Side-chain changes in a nanobody against a Sphingobacterium response regulatory domain

A phenylalanine on a helix stood at the center of this site, with two isoleucines nearby and charged residues around the edge. The target was a response regulatory domain-containing protein from Sphingobacterium, possibly just one domain of it, and the binder was a nanobody. Nothing was measured in a lab: every structure was predicted, and every effect was judged by computation.

Target sequence: MHQHTLIVDDNRLNHFILDFLLRNSNSEIQPISYYNGFEVIEKLKQSDGPQEKFLIFLDINMPVINGWQVLEFIEESDLLENIKVIILTSEVTPQIKNRAFSYNSVINFVEKPINKEKIMELIDCE

Starting nanobody: QVQLQESGGGLVQAGGSLRLSCAASGSIFRILAMGWYRQAPGKEREQVAGISSDGEIKYADSVKGRFTISRDNDTVYLQMNSLKPEDTAVYYCAALVILSRRTGRRDLYWGQGTQVTVSS

Predicted complex (target, then binder):
Amino acid sequence: MHQHTLIVDDNRLNHFILDFLLRNSNSEIQPISYYNGFEVIEKLKQSDGPQEKFLIFLDINMPVINGWQVLEFIEESDLLENIKVIILTSEVTPQIKNRAFSYNSVINFVEKPINKEKIMELIDCE
Amino acid sequence: QVQLQESGGGLVQAGGSLRLSCAASGSIFRILAMGWYRQAPGKEREQVAGISSDGEIKYADSVKGRFTISRDNDTVYLQMNSLKPEDTAVYYCAALVILSRRTGRRDLYWGQGTQVTVSS
Repeated sequence: MHQHTLIVDDNRLNHFILDFLLRNSNSEIQPISYYNGFEVIEKLKQSDGPQEKFLIFLDINMPVINGWQVLEFIEESDLLENIKVIILTSEVTPQIKNRAFSYNSVINFVEKPINKEKIMELIDCE
Repeated sequence: QVQLQESGGGLVQAGGSLRLSCAASGSIFRILAMGWYRQAPGKEREQVAGISSDGEIKYADSVKGRFTISRDNDTVYLQMNSLKPEDTAVYYCAALVILSRRTGRRDLYWGQGTQVTVSS
């Protein structure tokens, strides 16, 4: 059984920061970076079935294919049970939070910028 | 049920231009986004440009100012100007669609690719 940790964000600085925090919190985590919605959807479609599990740190605000569209794809996917999503966002409103948790794949919702303390909480709650 | 058909590839000298097109057909309720990717031999596939149903556009840094993406209904275009040998690759069209109003199911489709070769 393999777990893949994915970072999905169109901003390369966010990848650098989150990758650093994840690796420093658990050296066995080797995040894979995706910079747009097309890339991550293609990766998920290529999954080898129930033996692969995904933890996805997903930015909502991406151009062209945004995080909501990625969540909609996951919701209708045969892989829904194998995919867990932590949403990262710069804005936290009750409306956005309620929408995020309406998706069965979403396990947490986090305001950017993320710090080490928050990462430790997220990894432990898995 | 969904097919993407690319055209417009070929051989061109450096500094030249090509226009790629890609038509989506089949049982499609709505096209959410279309885009162009490319893959050179021995390299990973990379995004070149994308356009959403509401007209939002994104380009790879390597093609900004030289390439222009546009869309007319179910057809996406890539105007490629000032071509360089490093633009040589197979170019693929991609589309994220909703297949049916009833289910709302999204799916991603790819074309078969069209070769672009830029000679020096």

Numbering is sequential along each chain and follows no antibody scheme. In the starting model, binder Ala33, Tyr37, Ala94 and Leu108 surrounded that phenylalanine, target Phe38. CDR2 lay against the target loop carrying Pro63 and Val64, while CDR3 reached target Lys45 and Glu72. Each variant was made from the best design so far, called the reference, and compared with it.

1. The Leu96Trp variant was predicted to bind far less tightly than the reference. In CDR3, Leu96 had rested against target Ile41 and Ile65, and with tryptophan there the nanobody could not be placed reliably. The double ring was probably too bulky for this hydrophobic patch.

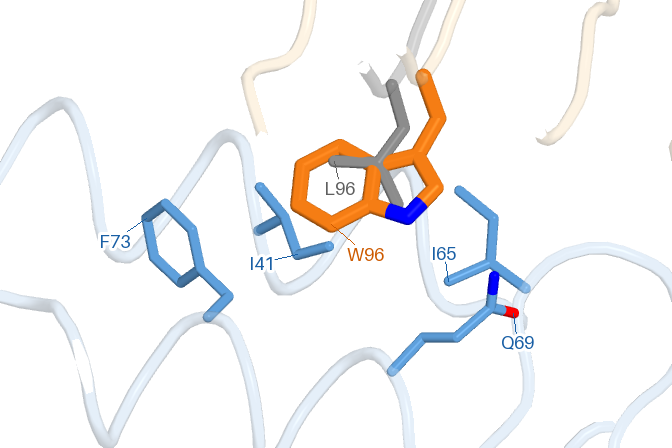
Leu96Trp with target Ile41, Ile65, Gln69 and Phe73, showing the old side chain in gray, the new one in orange and target residues in blue. Throughout, dashed lines are the polar contacts of just the one model drawn; the discussion ignores those that don't recur across predictions.

2. The predicted effect of Glu56Phe was a reduction in binding. This CDR2 glutamate had touched target Pro63 and hydrogen-bonded to the backbone of Val64. The variant gave no trustworthy model, so it is only an inference that a large aromatic ring suited this loop poorly.

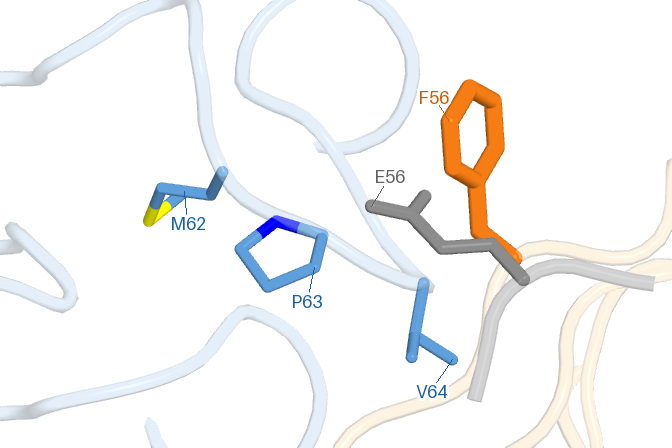
Glu56Phe beside target Met62, Pro63 and Val64.

3. With Arg106Lys, computed affinity decreased. Arg106 in CDR3 had lain against target Glu72 and Phe73, forming a salt bridge with the glutamate. Lysine kept the charge but left the binding mode uncertain, suggesting that arginine's reach or flat guanidinium group mattered too.

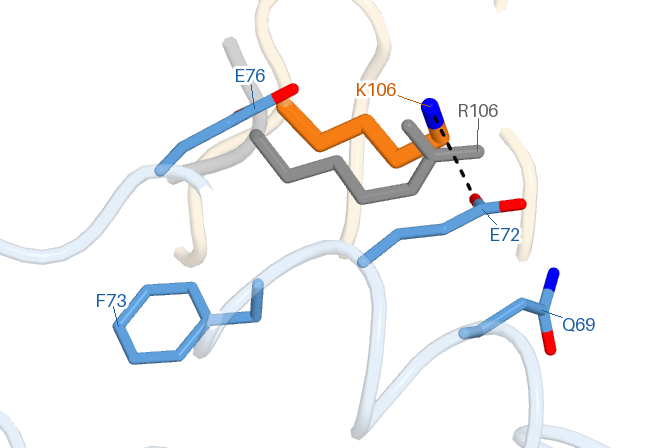
Arg106Lys with target Gln69, Glu72, Phe73 and Glu76.

4. The Gly50Tyr variant was dropped, with far worse predicted binding. Gly50 in CDR2 had only grazed target Val64, and no dependable complex emerged with tyrosine. A glycine with little contact does not necessarily mark an empty pocket, and here there may have been no room for a ring.

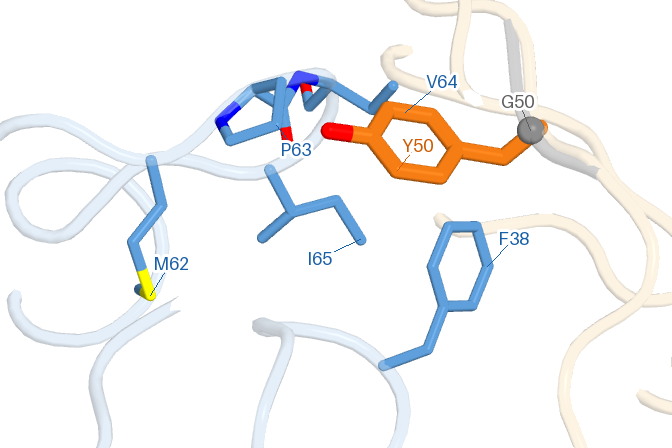
Gly50Tyr laid onto the earlier design's pose, with target Phe38 and Met62 through Ile65.

5. For Leu108Tyr, the modelled interface bound far worse. This CDR3 leucine had contacted target Phe38, Ile41 and Glu42, while its backbone hydrogen-bonded to Lys45. The variant's placement was unresolved, but a longer, rigid side chain with a polar tip plausibly could not fit the same space.

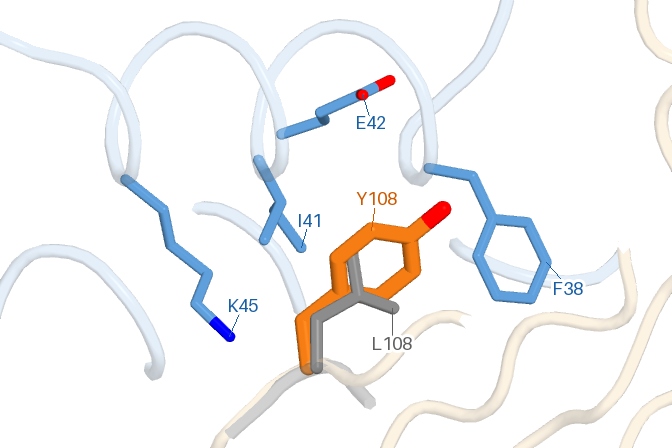
Leu108Tyr among target Phe38, Ile41, Glu42 and Lys45.

6. Leu96Ile was computed to be unfavorable for binding. Leucine's packing against target Ile41 and Ile65 gave way to an uncertain arrangement. Isoleucine is the same size and also hydrophobic, so its branching next to the backbone was the likely problem.

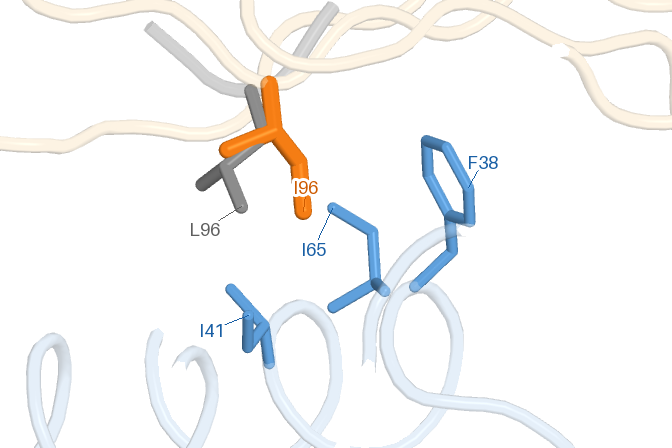
Leu96Ile near target Phe38, Ile41 and Ile65.

7. The Met34Arg variant was expected to bind about as tightly as the reference and was not kept. Met34 in CDR1 had only brushed target Phe38, and arginine brushed both Phe38 and Val64. Elsewhere, binder Arg45 lost its salt bridge to target Glu42 without an evident net cost.

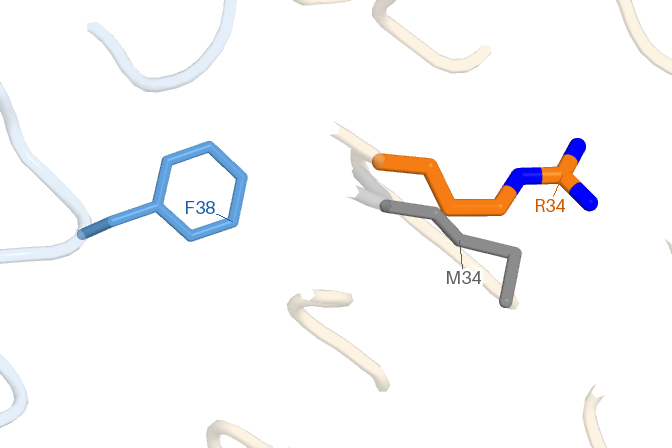
Met34Arg near target Phe38.

8. The effect of Ala33Met+Ile57Met was a large reduction in predicted binding. Ala33 in CDR1 had sat against target Phe38 and Ile65, whereas Ile57 in CDR2 hardly reached Val64. The pair gave no reliable complex. Crowding at position 33 was a reasonable suspect, but neither change was tested alone.

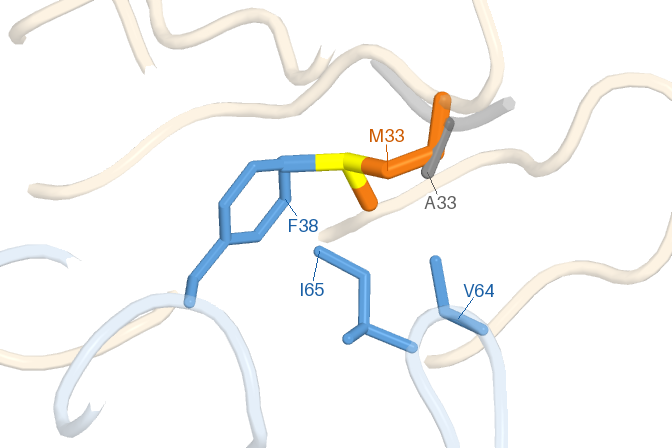
Ala33Met with target Phe38, Val64 and Ile65.

9. With Glu56Ala, computed affinity roughly matched the reference, so glutamate stayed. Alanine gave up the contact with target Pro63 and the hydrogen bond to Val64, which it now only skimmed. Those interactions therefore seemed dispensable, and the earlier phenylalanine more likely suffered from what it added than from what it removed.

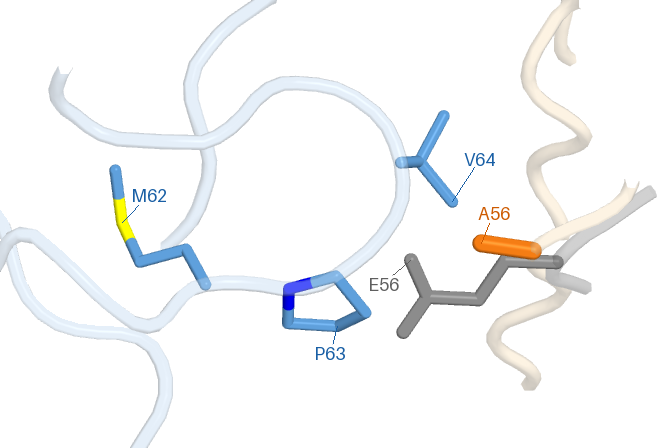
Glu56Ala beside target Met62, Pro63 and Val64.

10. Lys58Arg brought no clear gain or loss in predicted binding and was not carried forward. Arginine preserved this CDR2 position's contact with target Pro63 and added a salt bridge to Asp10. Surface ion pairs often barely repay the cost of shedding water, which may have applied here.

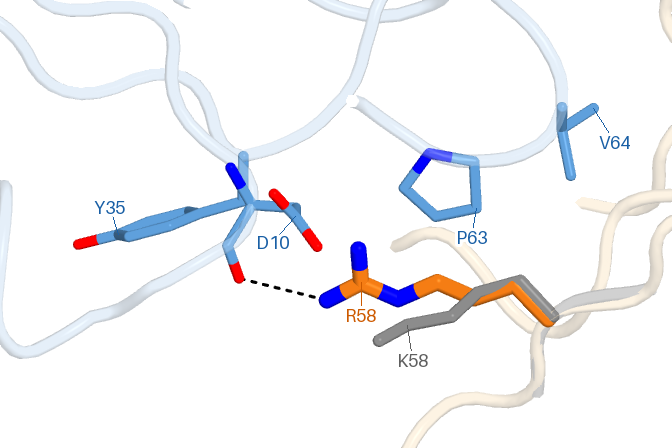
Lys58Arg with target Asp10, Tyr35, Pro63 and Val64.

11. For Ala94Val+Arg105Pro, both in CDR3, the modelled interface bound better, and this became the reference. Valine met target Phe38 as alanine had, and position 105 stayed in marginal contact with Glu76. Binder Tyr37 gained packing against target Glu39, while binder Arg106 lost its bridge to Glu72. Valine may have filled space better, or proline may have stiffened the loop, but their contributions could not be separated.

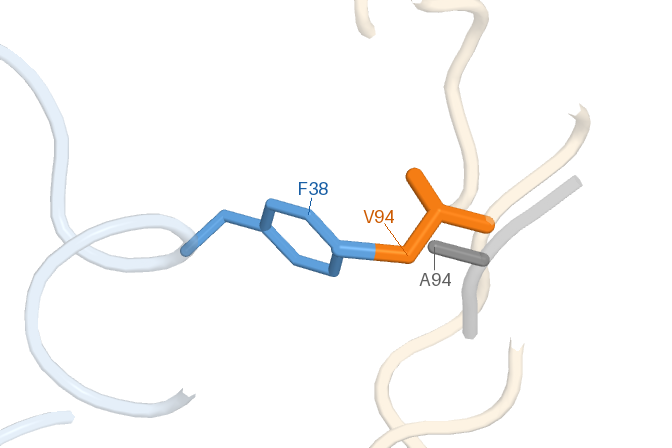
Ala94Val against target Phe38.

12. Ser52Asp was predicted to be strongly unfavorable for binding. Both side chains lay against target Val64 from CDR2, and binder Arg106 even regained its bridge to target Glu72. The contacts alone did not explain the loss, though pressing a carboxylate against a hydrophobic side chain would probably be costly.

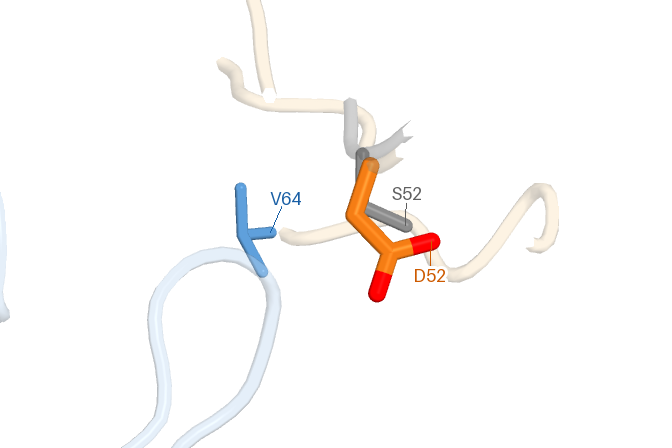
Ser52Asp beside target Val64.

13. The Val94Trp variant was predicted to bind less tightly than the reference. Tryptophan reached target Ile65 as well as Phe38, and the bridge from binder Arg106 to target Glu72 returned. However, binder framework residues Tyr37 and Gln47 lost their hydrogen bonds to target Asn36, and Tyr37 no longer packed against Glu39. The large ring apparently gained contact at its neighbors' expense.

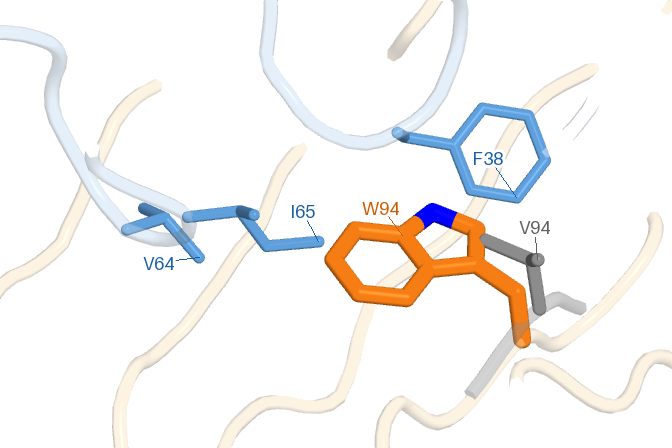
Val94Trp with target Phe38, Val64 and Ile65.

14. The computed effect of Leu96Phe on binding was an improvement, and it joined the reference. Phenylalanine retained the contacts with target Ile41 and Ile65, while binder Arg106 came away from target Phe73. A single flat ring probably filled this patch better than leucine, without tryptophan's bulk or isoleucine's early branch, although those two had been tried before Ala94Val+Arg105Pro was present.

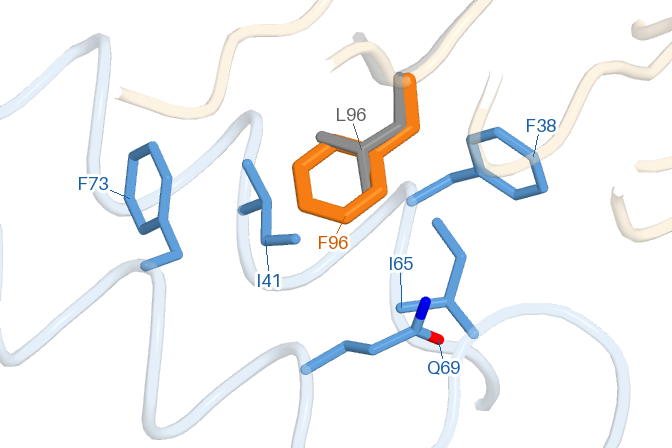
Leu96Phe among target Phe38, Ile41, Ile65, Gln69 and Phe73.

15. With Gly35Thr, predicted affinity decreased. The CDR1 glycine had scarcely met target Phe38, and threonine pressed directly against it. Meanwhile, binder Tyr37 lost its packing against target Phe38 and Glu39 and its hydrogen bond to Glu39. The added side chain seemed to displace a more useful one.

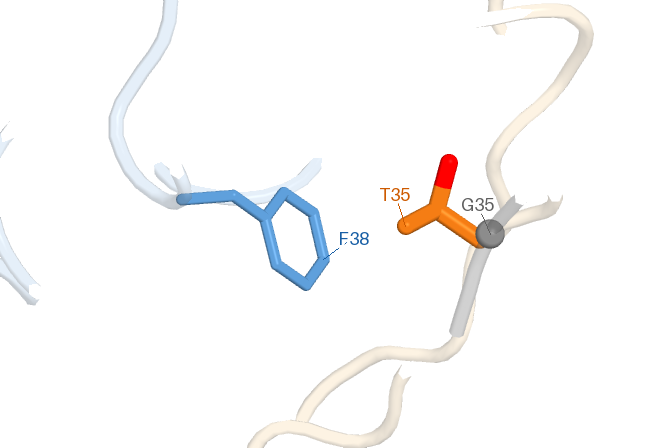
Gly35Thr next to target Phe38.

16. The Leu32Arg+Asp107Glu variant was dropped, as its predicted binding was much worse. In CDR1, arginine turned a glancing contact with target Gln69 into a fuller one. In CDR3, glutamate kept the salt bridge that aspartate had made with target Lys45. These contacts did not account for the loss, and neither change could be blamed individually.

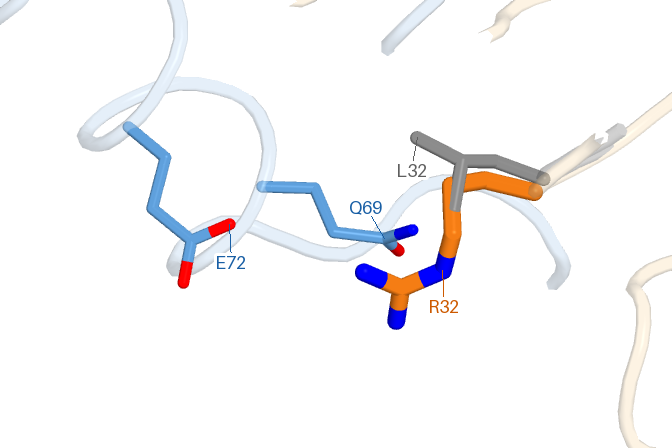
Leu32Arg with target Gln69 and Glu72.

17. For Asp107Phe, the modelled interface bound far worse. Aspartate had paired with target Lys45, and the variant had no convincing placement. Phenylalanine cannot form that salt bridge, so the lost charge, the added bulk or both could have been responsible.

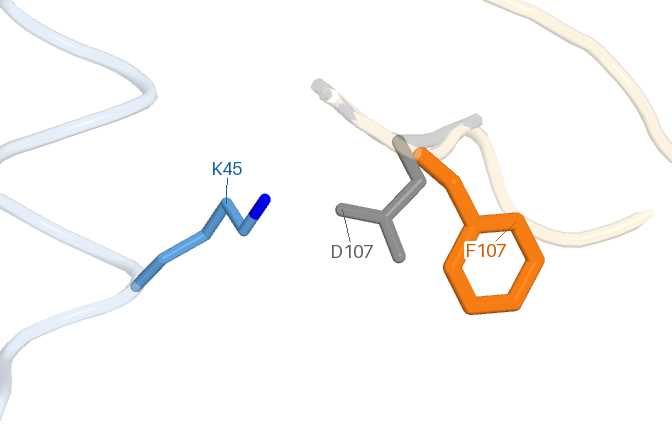
Asp107Phe beside target Lys45.

18. Met34Ser was predicted to be favorable for binding and was kept. Like the earlier arginine, serine only brushed target Phe38 and Val64, where methionine had brushed Phe38 alone. Elsewhere, binder Arg106 gained packing against target Glu76. Serine's own contacts explained little, so the smaller residue may have acted indirectly by letting the loops settle differently.

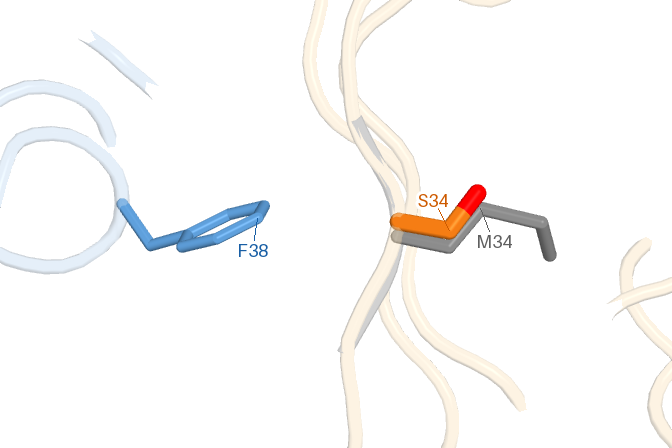
Met34Ser near target Phe38.

The best design overall carried Met34Ser+Ala94Val+Leu96Phe+Arg105Pro. It was predicted to bind far better than the starting nanobody, and its interface was modelled with confidence.

Final nanobody: QVQLQESGGGLVQAGGSLRLSCAASGSIFRILASGWYRQAPGKEREQVAGISSDGEIKYADSVKGRFTISRDNDTVYLQMNSLKPEDTAVYYCVAFVILSRRTGPRDLYWGQGTQVTVSS

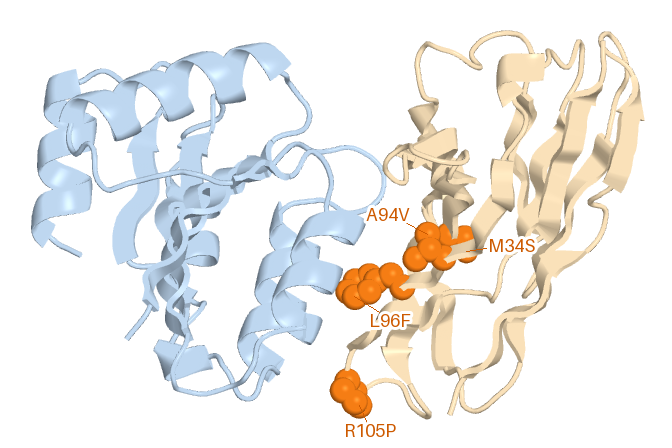
The whole final complex, with the target in pale blue, the binder in pale orange and the side chains that differ from the start as orange spheres.

For this target, the predictions favored a closely fitted hydrophobic center around Phe38, Ile41 and Ile65. The binder supplied it with a small Ala33, a modest Val94, an aliphatic Leu108 and the single ring of Phe96, which also reached target Phe73 in the final model. Glycine was preferred at binder positions 35 and 50, and serine at 34. Val94 and Pro105 were supported only as a pair.

Around that center, the favored design used polar groups. Binder Tyr37 hydrogen-bonded to target Asn36 and Glu39, Gln47 to Asn36, and Trp110 to Glu42. Binder Asp107 paired with target Lys45, and binder Arg106 with target Glu72 and Glu76. Facing target Val64, neutral serine at position 52 was much preferred to aspartate, whereas position 56 tolerated alanine and 58 tolerated arginine.

The predictions argued against tryptophan at binder positions 94 and 96, isoleucine at 96, lysine at 106, and the aromatic rings tried at 50, 56, 107 and 108. They also disfavored extra contact near target Phe38 when it came at the cost of binder Tyr37's existing interactions.